# Mutating an antibody Fv against a Clostridium acetyltransferase

The target was a GNAT superfamily N-acetyltransferase from Clostridium, possibly just one domain of the protein.

Target sequence: MFSMNEIQYEDLCYLKQKYDLEIELFLYEDISNINEVLYKDTPVGVFIFNKYLNGVLIDYFEIFKKERNKQLGRKFILKLIEDVKEDLKYGEKLIIYLTPLPEKIKFWQSCGFSRRPNDNSMLIYEYVSIKR

Starting Fv: VH: QVQLQQSDAELVKPGASVKISCKASGYIFPNKIMHWAKQKPEQGLEWIGYINLDDGETKYNEKFKGKATLTADKSSSTAYMQLNSLTSEDSAVYFCKRSGEPHWGQGTTLTVSS VL: DIQMTQSPASLSVSVGETVTITCRASENINLLVAWYQQKQGKSPQLLVYAANELLDGVPSRFSGSGSGTQYSLKINSLQSEDFGSYYCQHYYRNSRTFGGGTRLEIK

The predicted pose of the binder on its target:
Amino acid sequence: MFSMNEIQYEDLCYLKQKYDLEIELFLYEDISNINEVLYKDTPVGVFIFNKYLNGVLIDYFEIFKKERNKQLGRKFILKLIEDVKEDLKYGEKLIIYLTPLPEKIKFWQSCGFSRRPNDNSMLIYEYVSIKR
Amino acid sequence: QVQLQQSDAELVKPGASVKISCKASGYIFPNKIMHWAKQKPEQGLEWIGYINLDDGETKYNEKFKGKATLTADKSSSTAYMQLNSLTSEDSAVYFCKRSGEPHWGQGTTLTVSS
Amino acid sequence: DIQMTQSPASLSVSVGETVTITCRASENINLLVAWYQQKQGKSPQLLVYAANELLDGVPSRFSGSGSGTQYSLKINSLQSEDFGSYYCQHYYRNSRTFGGGTRLEIK
Repeated sequence: MFSMNEIQYEDLCYLKQKYDLEIELFLYEDISNINEVLYKDTPVGVFIFNKYLNGVLIDYFEIFKKERNKQLGRKFILKLIEDVKEDLKYGEKLIIYLTPLPEKIKFWQSCGFSRRPNDNSMLIYEYVSIKR
Repeated sequence: QVQLQQSDAELVKPGASVKISCKASGYIFPNKIMHWAKQKPEQGLEWIGYINLDDGETKYNEKFKGKATLTADKSSSTAYMQLNSLTSEDSAVYFCKRSGEPHWGQGTTLTVSS
Repeated sequence: DIQMTQSPASLSVSVGETVTITCRASENINLLVAWYQQKQGKSPQLLVYAANELLDGVPSRFSGSGSGTQYSLKINSLQSEDFGSYYCQHYYRNSRTFGGGTRLEIK
């Protein structure tokens, strides 16, 4: 079972030190909505997202090195997307943008992201609810 | 490689207002925050506040509330700082600094004529 | 308001010496300290963030350390290009305060 806890920037610095995160901290010095990702109440990663255009931008996502190769990253993203979809009213949209690392493009595409029209540097996920 | 270009030096009279600009160009992800700082000659740096270039949210150092007003033009990626009721104490170099970027703007020198 | 007390205010040293500059915060700032170098007439340049993270391209003779309320910048084997002013800054809780600065001068 996945959950998220919103944390402060200083907690992110602690997590970087504890789990040897790859994040470049200075890039995120004033970012908001920093979240610790938990699986079965155990910290497994970091997830940062913020409002962007008509949706949200995934600013950063990292599964801890010791937790990799267990499909937790893909499972988390797919679970999160499905949970958000279940909460949408008729005509509401879910739109997610990101700029992937070149080596992570296939990972994001496996989560349902595709290249953004007219901007080959970004991936996008789009969904419009038809539930009444 | 974000570049920050600030407006030219200003010479103004006491009691006037001035508006200093800072235009960002280049890559600007993931941070949308622009900070401003003041440095008087042979004195240290003072943080003035920040503005979120995307939604206009601001936060000010209490010392500068009422003195400085931060605004932004999202379409041109330009931040502005207006300084009101100028006195000789406002004579300084003013810098902008984009969050998540190690480099600052080149500085704008403000001289209040006295 | 979190105050940053930086010392010394000035220091006269020779090339090759080791220098330590300190900052004390008025409350715990949880490693959220940056160190800047400023040359005469130039903008500040980031050296260290998160207390001990050296920015890429900064010489390894620079190092940051500390925790809680006490933080330091150390310069080993000082080079002629290292003279100038140095500032600590906290960035705790979306707020910023600079230390008073340290002028590093050639003896």

The site spanned helical residues including Tyr9, Glu10, Lys16 and Leu25 through Tyr28, loop residues such as Glu24, Glu29 and Asp30, and the strand residues Leu57 and Asp59. It offered several acidic side chains alongside exposed hydrophobic ones.

Binder residues carry HC (heavy chain) or LC (light chain), numbered sequentially along each chain; residues without a prefix belong to the target. Each candidate was built on the reference, the best design up to that point, and compared with it. All structures and outcomes here were computed, and no affinity was measured.

## 1. HC S99A

HC S99A was predicted to bind more weakly. In CDR-H3, HC Ser99 had rested against target Asp30 and hydrogen-bonded to it. Alanine has no hydroxyl to offer a carboxylate, which probably explains why the model could no longer place the Fv reliably. The starting design remained the reference.

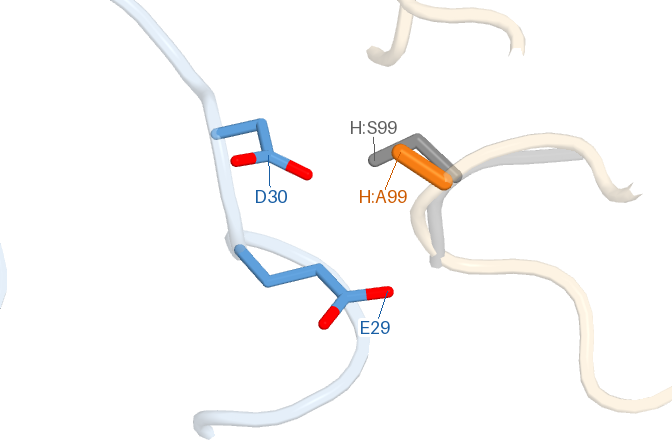
HC S99A beside target Glu29 and Asp30, with the old side chain gray, the new one orange and target residues blue. These views use one predicted model apiece and draw its polar contacts as dashes; some don't hold up in repeat predictions, and the text doesn't count them.

## 2. LC A50F

LC A50F gave a predicted loss and was dropped. LC Ala50, in CDR-L2, had only grazed target Leu25. Phenylalanine might seem a natural partner for leucine, but no dependable binding arrangement emerged, suggesting that there was too little room for a ring.

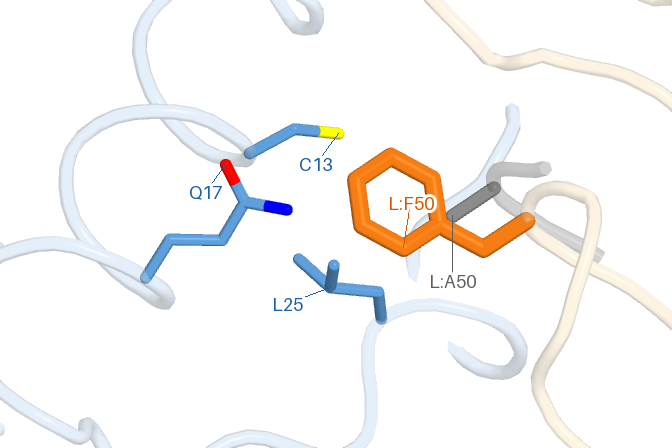
LC A50F with target Cys13, Gln17 and Leu25.

## 3. HC E101H and LC R96D

Combining HC E101H with LC R96D was predicted to diminish binding sharply. HC Glu101 in CDR-H3 had no persistent target contact, whereas LC Arg96 in CDR-L3 had formed salt bridges with target Glu29 and Asp30.

The candidate's position on the target was uncertain, and it was discarded. Facing those carboxylates with another carboxylate was the likelier cause, although the two mutations were not tested separately.

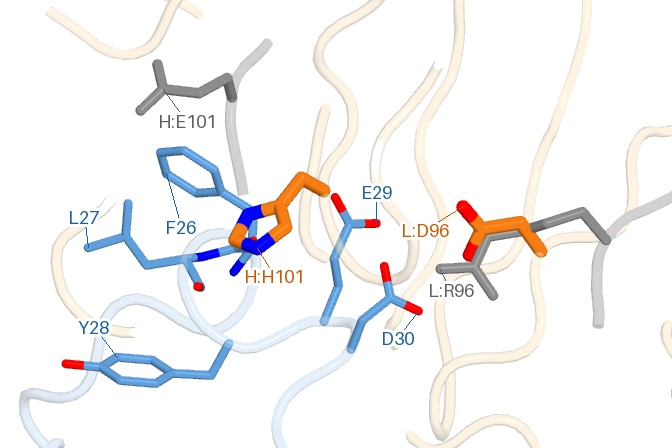
HC E101H and LC R96D laid onto the earlier design's pose, with target Phe26 through Asp30.

## 4. HC F29T and LC E53S

HC F29T with LC E53S left predicted binding about the same. HC Phe29 in CDR-H1 had lain against target Tyr52 and Leu57, while LC Glu53 in CDR-L2 had brushed Lys16. Neither smaller replacement held a steady contact.

The hydrogen bonds from HC Asn31 and HC Lys32 to the backbones of target Leu27 and Lys51 also disappeared. Apparently these contacts contributed little in this design. With no predicted advantage, the pair was not kept.

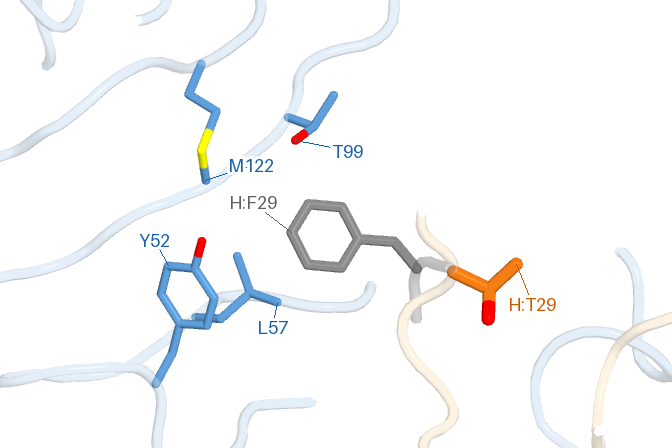
HC F29T with target Tyr52, Leu57, Thr99 and Met122.

## 5. HC D54E and LC L32E

The candidate carrying HC D54E and LC L32E was expected to be a much weaker binder. HC Asp54 in CDR-H2 had made no lasting contact, but LC Leu32 in CDR-L1 had sat against target Tyr9 and Glu10.

No convincing complex was obtained, so the reference stood. Glutamate at LC 32 would replace a hydrophobic surface with a negative charge next to Glu10, making it the more plausible cause of the two.

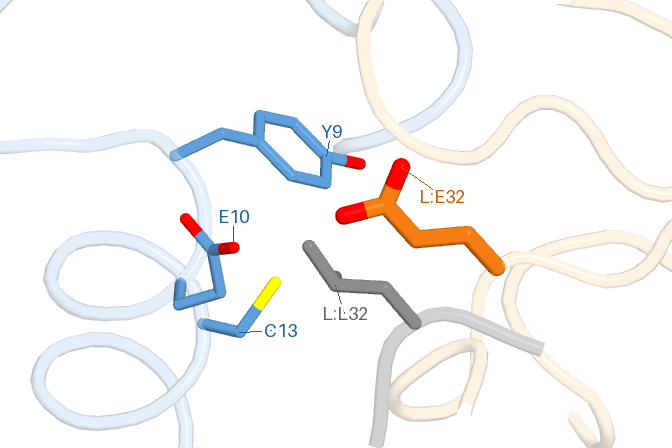
LC L32E with target Tyr9, Glu10 and Cys13.

## 6. HC G100L and LC Y91L

HC G100L plus LC Y91L produced a large predicted loss. The backbone of HC Gly100 in CDR-H3 had hydrogen-bonded to target Glu29, and LC Tyr91 in CDR-L3 had leaned on Tyr9.

The model found no trustworthy placement, and both mutations were dropped. Leucine could have crowded the close backbone approach that glycine allowed, or fitted Tyr9 less well than a flat ring, or both.

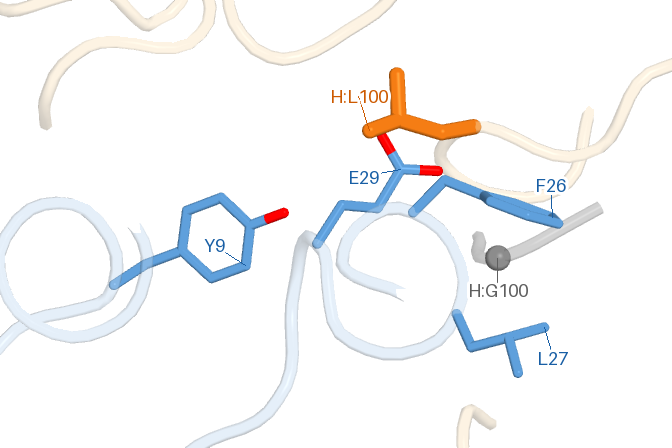
HC G100L laid onto the earlier design's pose, with target Tyr9, Phe26, Leu27 and Glu29.

## 7. LC A50D and LC R93F

With LC A50D and LC R93F, the Fv was predicted to bind far more weakly. The first put a charge where alanine had skimmed target Leu25. The second removed a CDR-L3 arginine that had formed a salt bridge with Glu10.

Either could have made this acidic, partly hydrophobic surface harder to approach, and the resulting complex was too uncertain to tell which. Neither was carried forward.

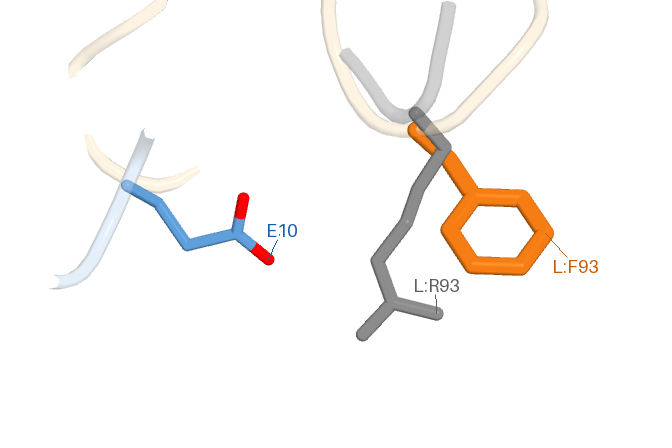
LC R93F with target Glu10.

## 8. HC D54W

HC D54W made essentially no difference to predicted binding. Tryptophan reached target Tyr52, where the aspartate had lacked a regular partner, but the HC Asn31 and HC Lys32 hydrogen bonds to the target backbone were lost. The added contact may simply have offset those changes. The reference was unchanged.

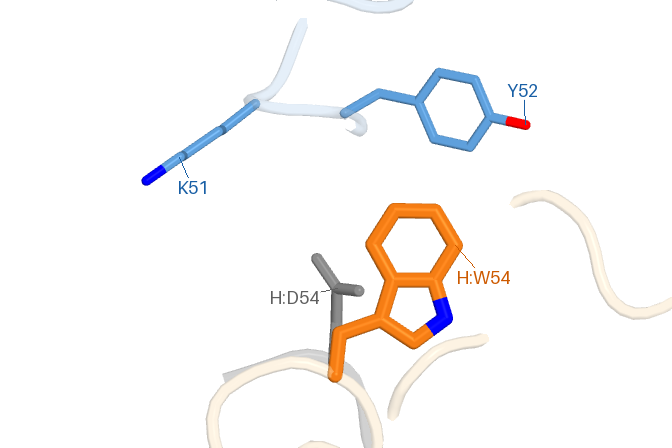
HC D54W with target Lys51 and Tyr52.

## 9. HC F29L and HC P30V

HC F29L and HC P30V together were predicted to bind about as well as the reference. HC Leu29 kept contact with target Tyr52 but not Leu57. HC Pro30 had touched Tyr28, Ile31 and Asp59, of which valine retained only Tyr28.

The HC Lys32 hydrogen bond went too. This part of CDR-H1 seemed tolerant of looser packing, but the pair was not adopted.

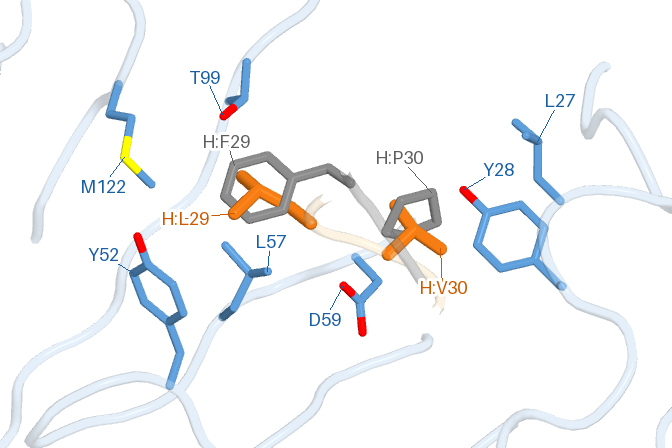
HC F29L and HC P30V with nearby target residues, including Tyr28, Tyr52, Leu57 and Asp59.

## 10. LC N30Y

LC N30Y was predicted to bind more tightly and became the reference. Both asparagine and tyrosine at this CDR-L1 position lay against target Glu10, though the ring presumably covered more of the glutamate's side chain.

Elsewhere, LC Glu53 now packed against target Lys16 and formed a salt bridge with it. The benefit may therefore have come partly from a small change in how the light chain sat.

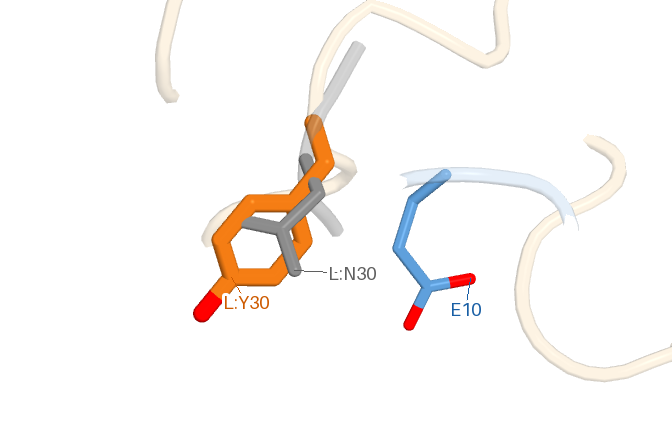
LC N30Y with target Glu10.

## 11. HC S99A

On the new reference, HC S99A was predicted to diminish binding greatly and was rejected. Alanine still touched target Glu29 and Asp30, as serine had, but the hydrogen bond to Asp30 was gone.

The LC Glu53 salt bridge to Lys16 also broke, while framework residue LC Tyr49 gained a hydrogen bond to Glu24. Together with candidate 1, this suggested that the serine hydroxyl mattered and that packing alone could not replace it.

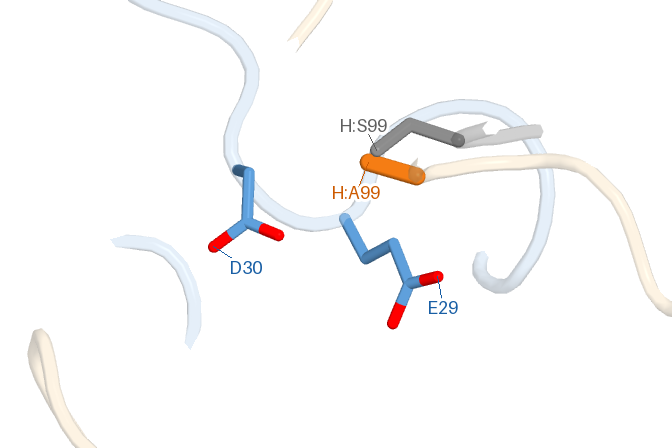
HC S99A with target Glu29 and Asp30.

## 12. HC P30Y and HC S99P

Pairing HC P30Y with HC S99P brought a steep predicted loss. In this reference, HC Pro30 had rested on target Leu57 and Asp59. After the mutations, no reliable binding mode remained.

Proline at HC 99 removed the same hydroxyl as alanine had, and would also constrain the CDR-H3 backbone. That could account for the result, leaving the tyrosine's effect unknown. Both were discarded.

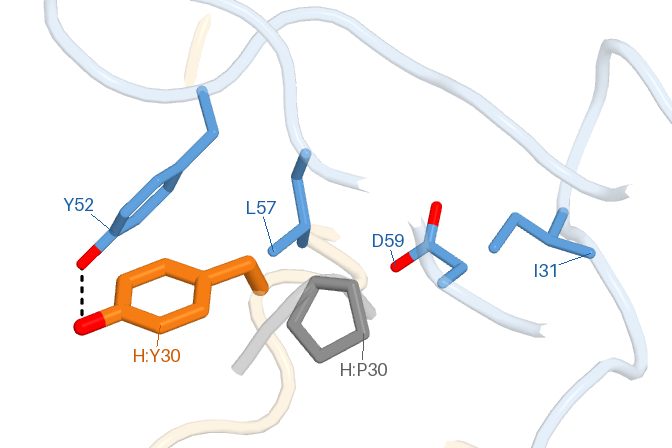
HC P30Y with target Ile31, Tyr52, Leu57 and Asp59.

## 13. HC F29Y

HC F29Y was neutral for predicted binding and was not retained. HC Phe29 no longer had a consistent target contact in this reference, and tyrosine found none either.

LC Tyr49 lost its contact with target Leu25, and LC Glu53 lost its packing and salt bridge with Lys16. The unchanged outcome argued against that salt bridge being essential.

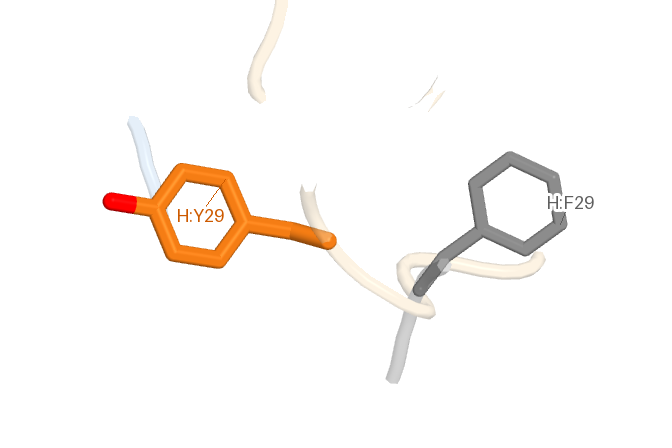
HC F29Y, with no target residue close enough to be drawn.

## 14. HC P30T

HC P30T was predicted to boost binding and joined LC N30Y in the reference. Where proline had touched target Leu57 and Asp59, threonine touched Asp59. A small polar side chain suits an acidic neighbor, although no hydrogen bond was seen there.

LC Glu53 meanwhile traded its packing on Lys16 for packing on Glu24 and a hydrogen bond to the Leu25 backbone. The local contacts did not explain the predicted gain; a slight repositioning of the Fv might have.

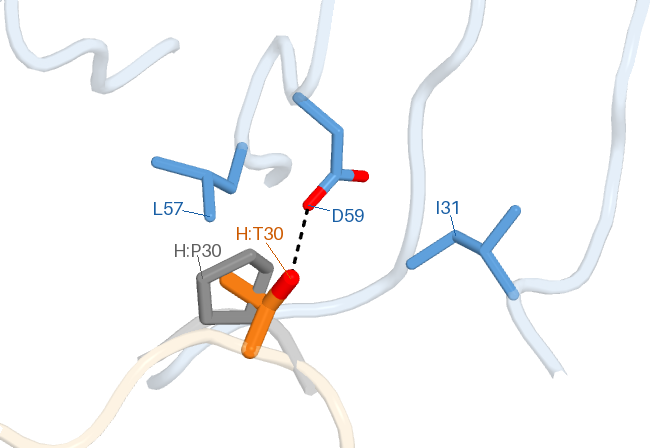
HC P30T with target Ile31, Leu57 and Asp59.

## 15. HC E101F and LC Y91F

HC E101F with LC Y91F was expected to be a stronger binder, and both were kept. HC Phe101 only brushed target Phe26, as the glutamate had in this reference. LC Phe91 preserved the tyrosine's contact with Tyr9, and LC Glu53 added a hydrogen bond to the Phe26 backbone.

Removing a negative charge near an acidic site may have helped, as may a less polar ring beside Tyr9. Neither mutation could be credited alone.

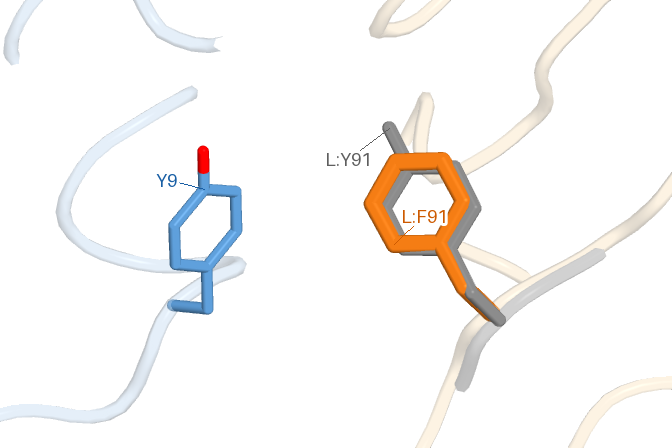
LC Y91F with target Tyr9.

## The resulting design

Candidate 15 was the best overall, carrying HC P30T, HC E101F, LC N30Y and LC Y91F. It was predicted to bind far more tightly than the start, with a confidently modelled interface.

Final Fv: VH: QVQLQQSDAELVKPGASVKISCKASGYIFTNKIMHWAKQKPEQGLEWIGYINLDDGETKYNEKFKGKATLTADKSSSTAYMQLNSLTSEDSAVYFCKRSGFPHWGQGTTLTVSS VL: DIQMTQSPASLSVSVGETVTITCRASENIYLLVAWYQQKQGKSPQLLVYAANELLDGVPSRFSGSGSGTQYSLKINSLQSEDFGSYYCQHFYRNSRTFGGGTRLEIK

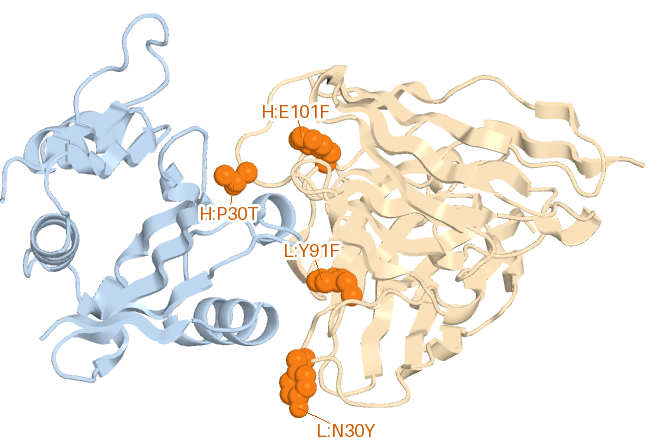
The whole final complex, with the target pale blue, the binder pale orange and side chains that differ from the start as orange spheres.

## What this target wants from a binder

The predictions favored hydrogen bond donors and positive charge around target Glu29 and Asp30. HC Ser99 had the clearest support, since removing its hydroxyl brought a predicted loss on both backgrounds. HC His35, HC Lys97, LC Arg96 and the HC Gly100 backbone completed that network in the final model.

Around target Tyr9 and Glu10, the favored surface was aromatic or hydrophobic: LC Tyr30, LC Leu32 and LC Phe91. Target Phe26 was covered by HC Pro102, LC Leu46, LC Tyr49 and LC Leu55, with LC Glu53 reaching Lys16 and the nearby backbone. Threonine was preferred to proline at HC 30, beside Leu57 and Asp59, while HC 29 tolerated several side chains.

The predictions argued against losing the HC 99 hydroxyl or putting a bulky ring at LC 50. Less conclusively, because these came from paired mutations, they also disfavored acidic residues at LC 32, LC 50 and LC 96, leucine at HC 100 or LC 91, and phenylalanine in place of LC Arg93.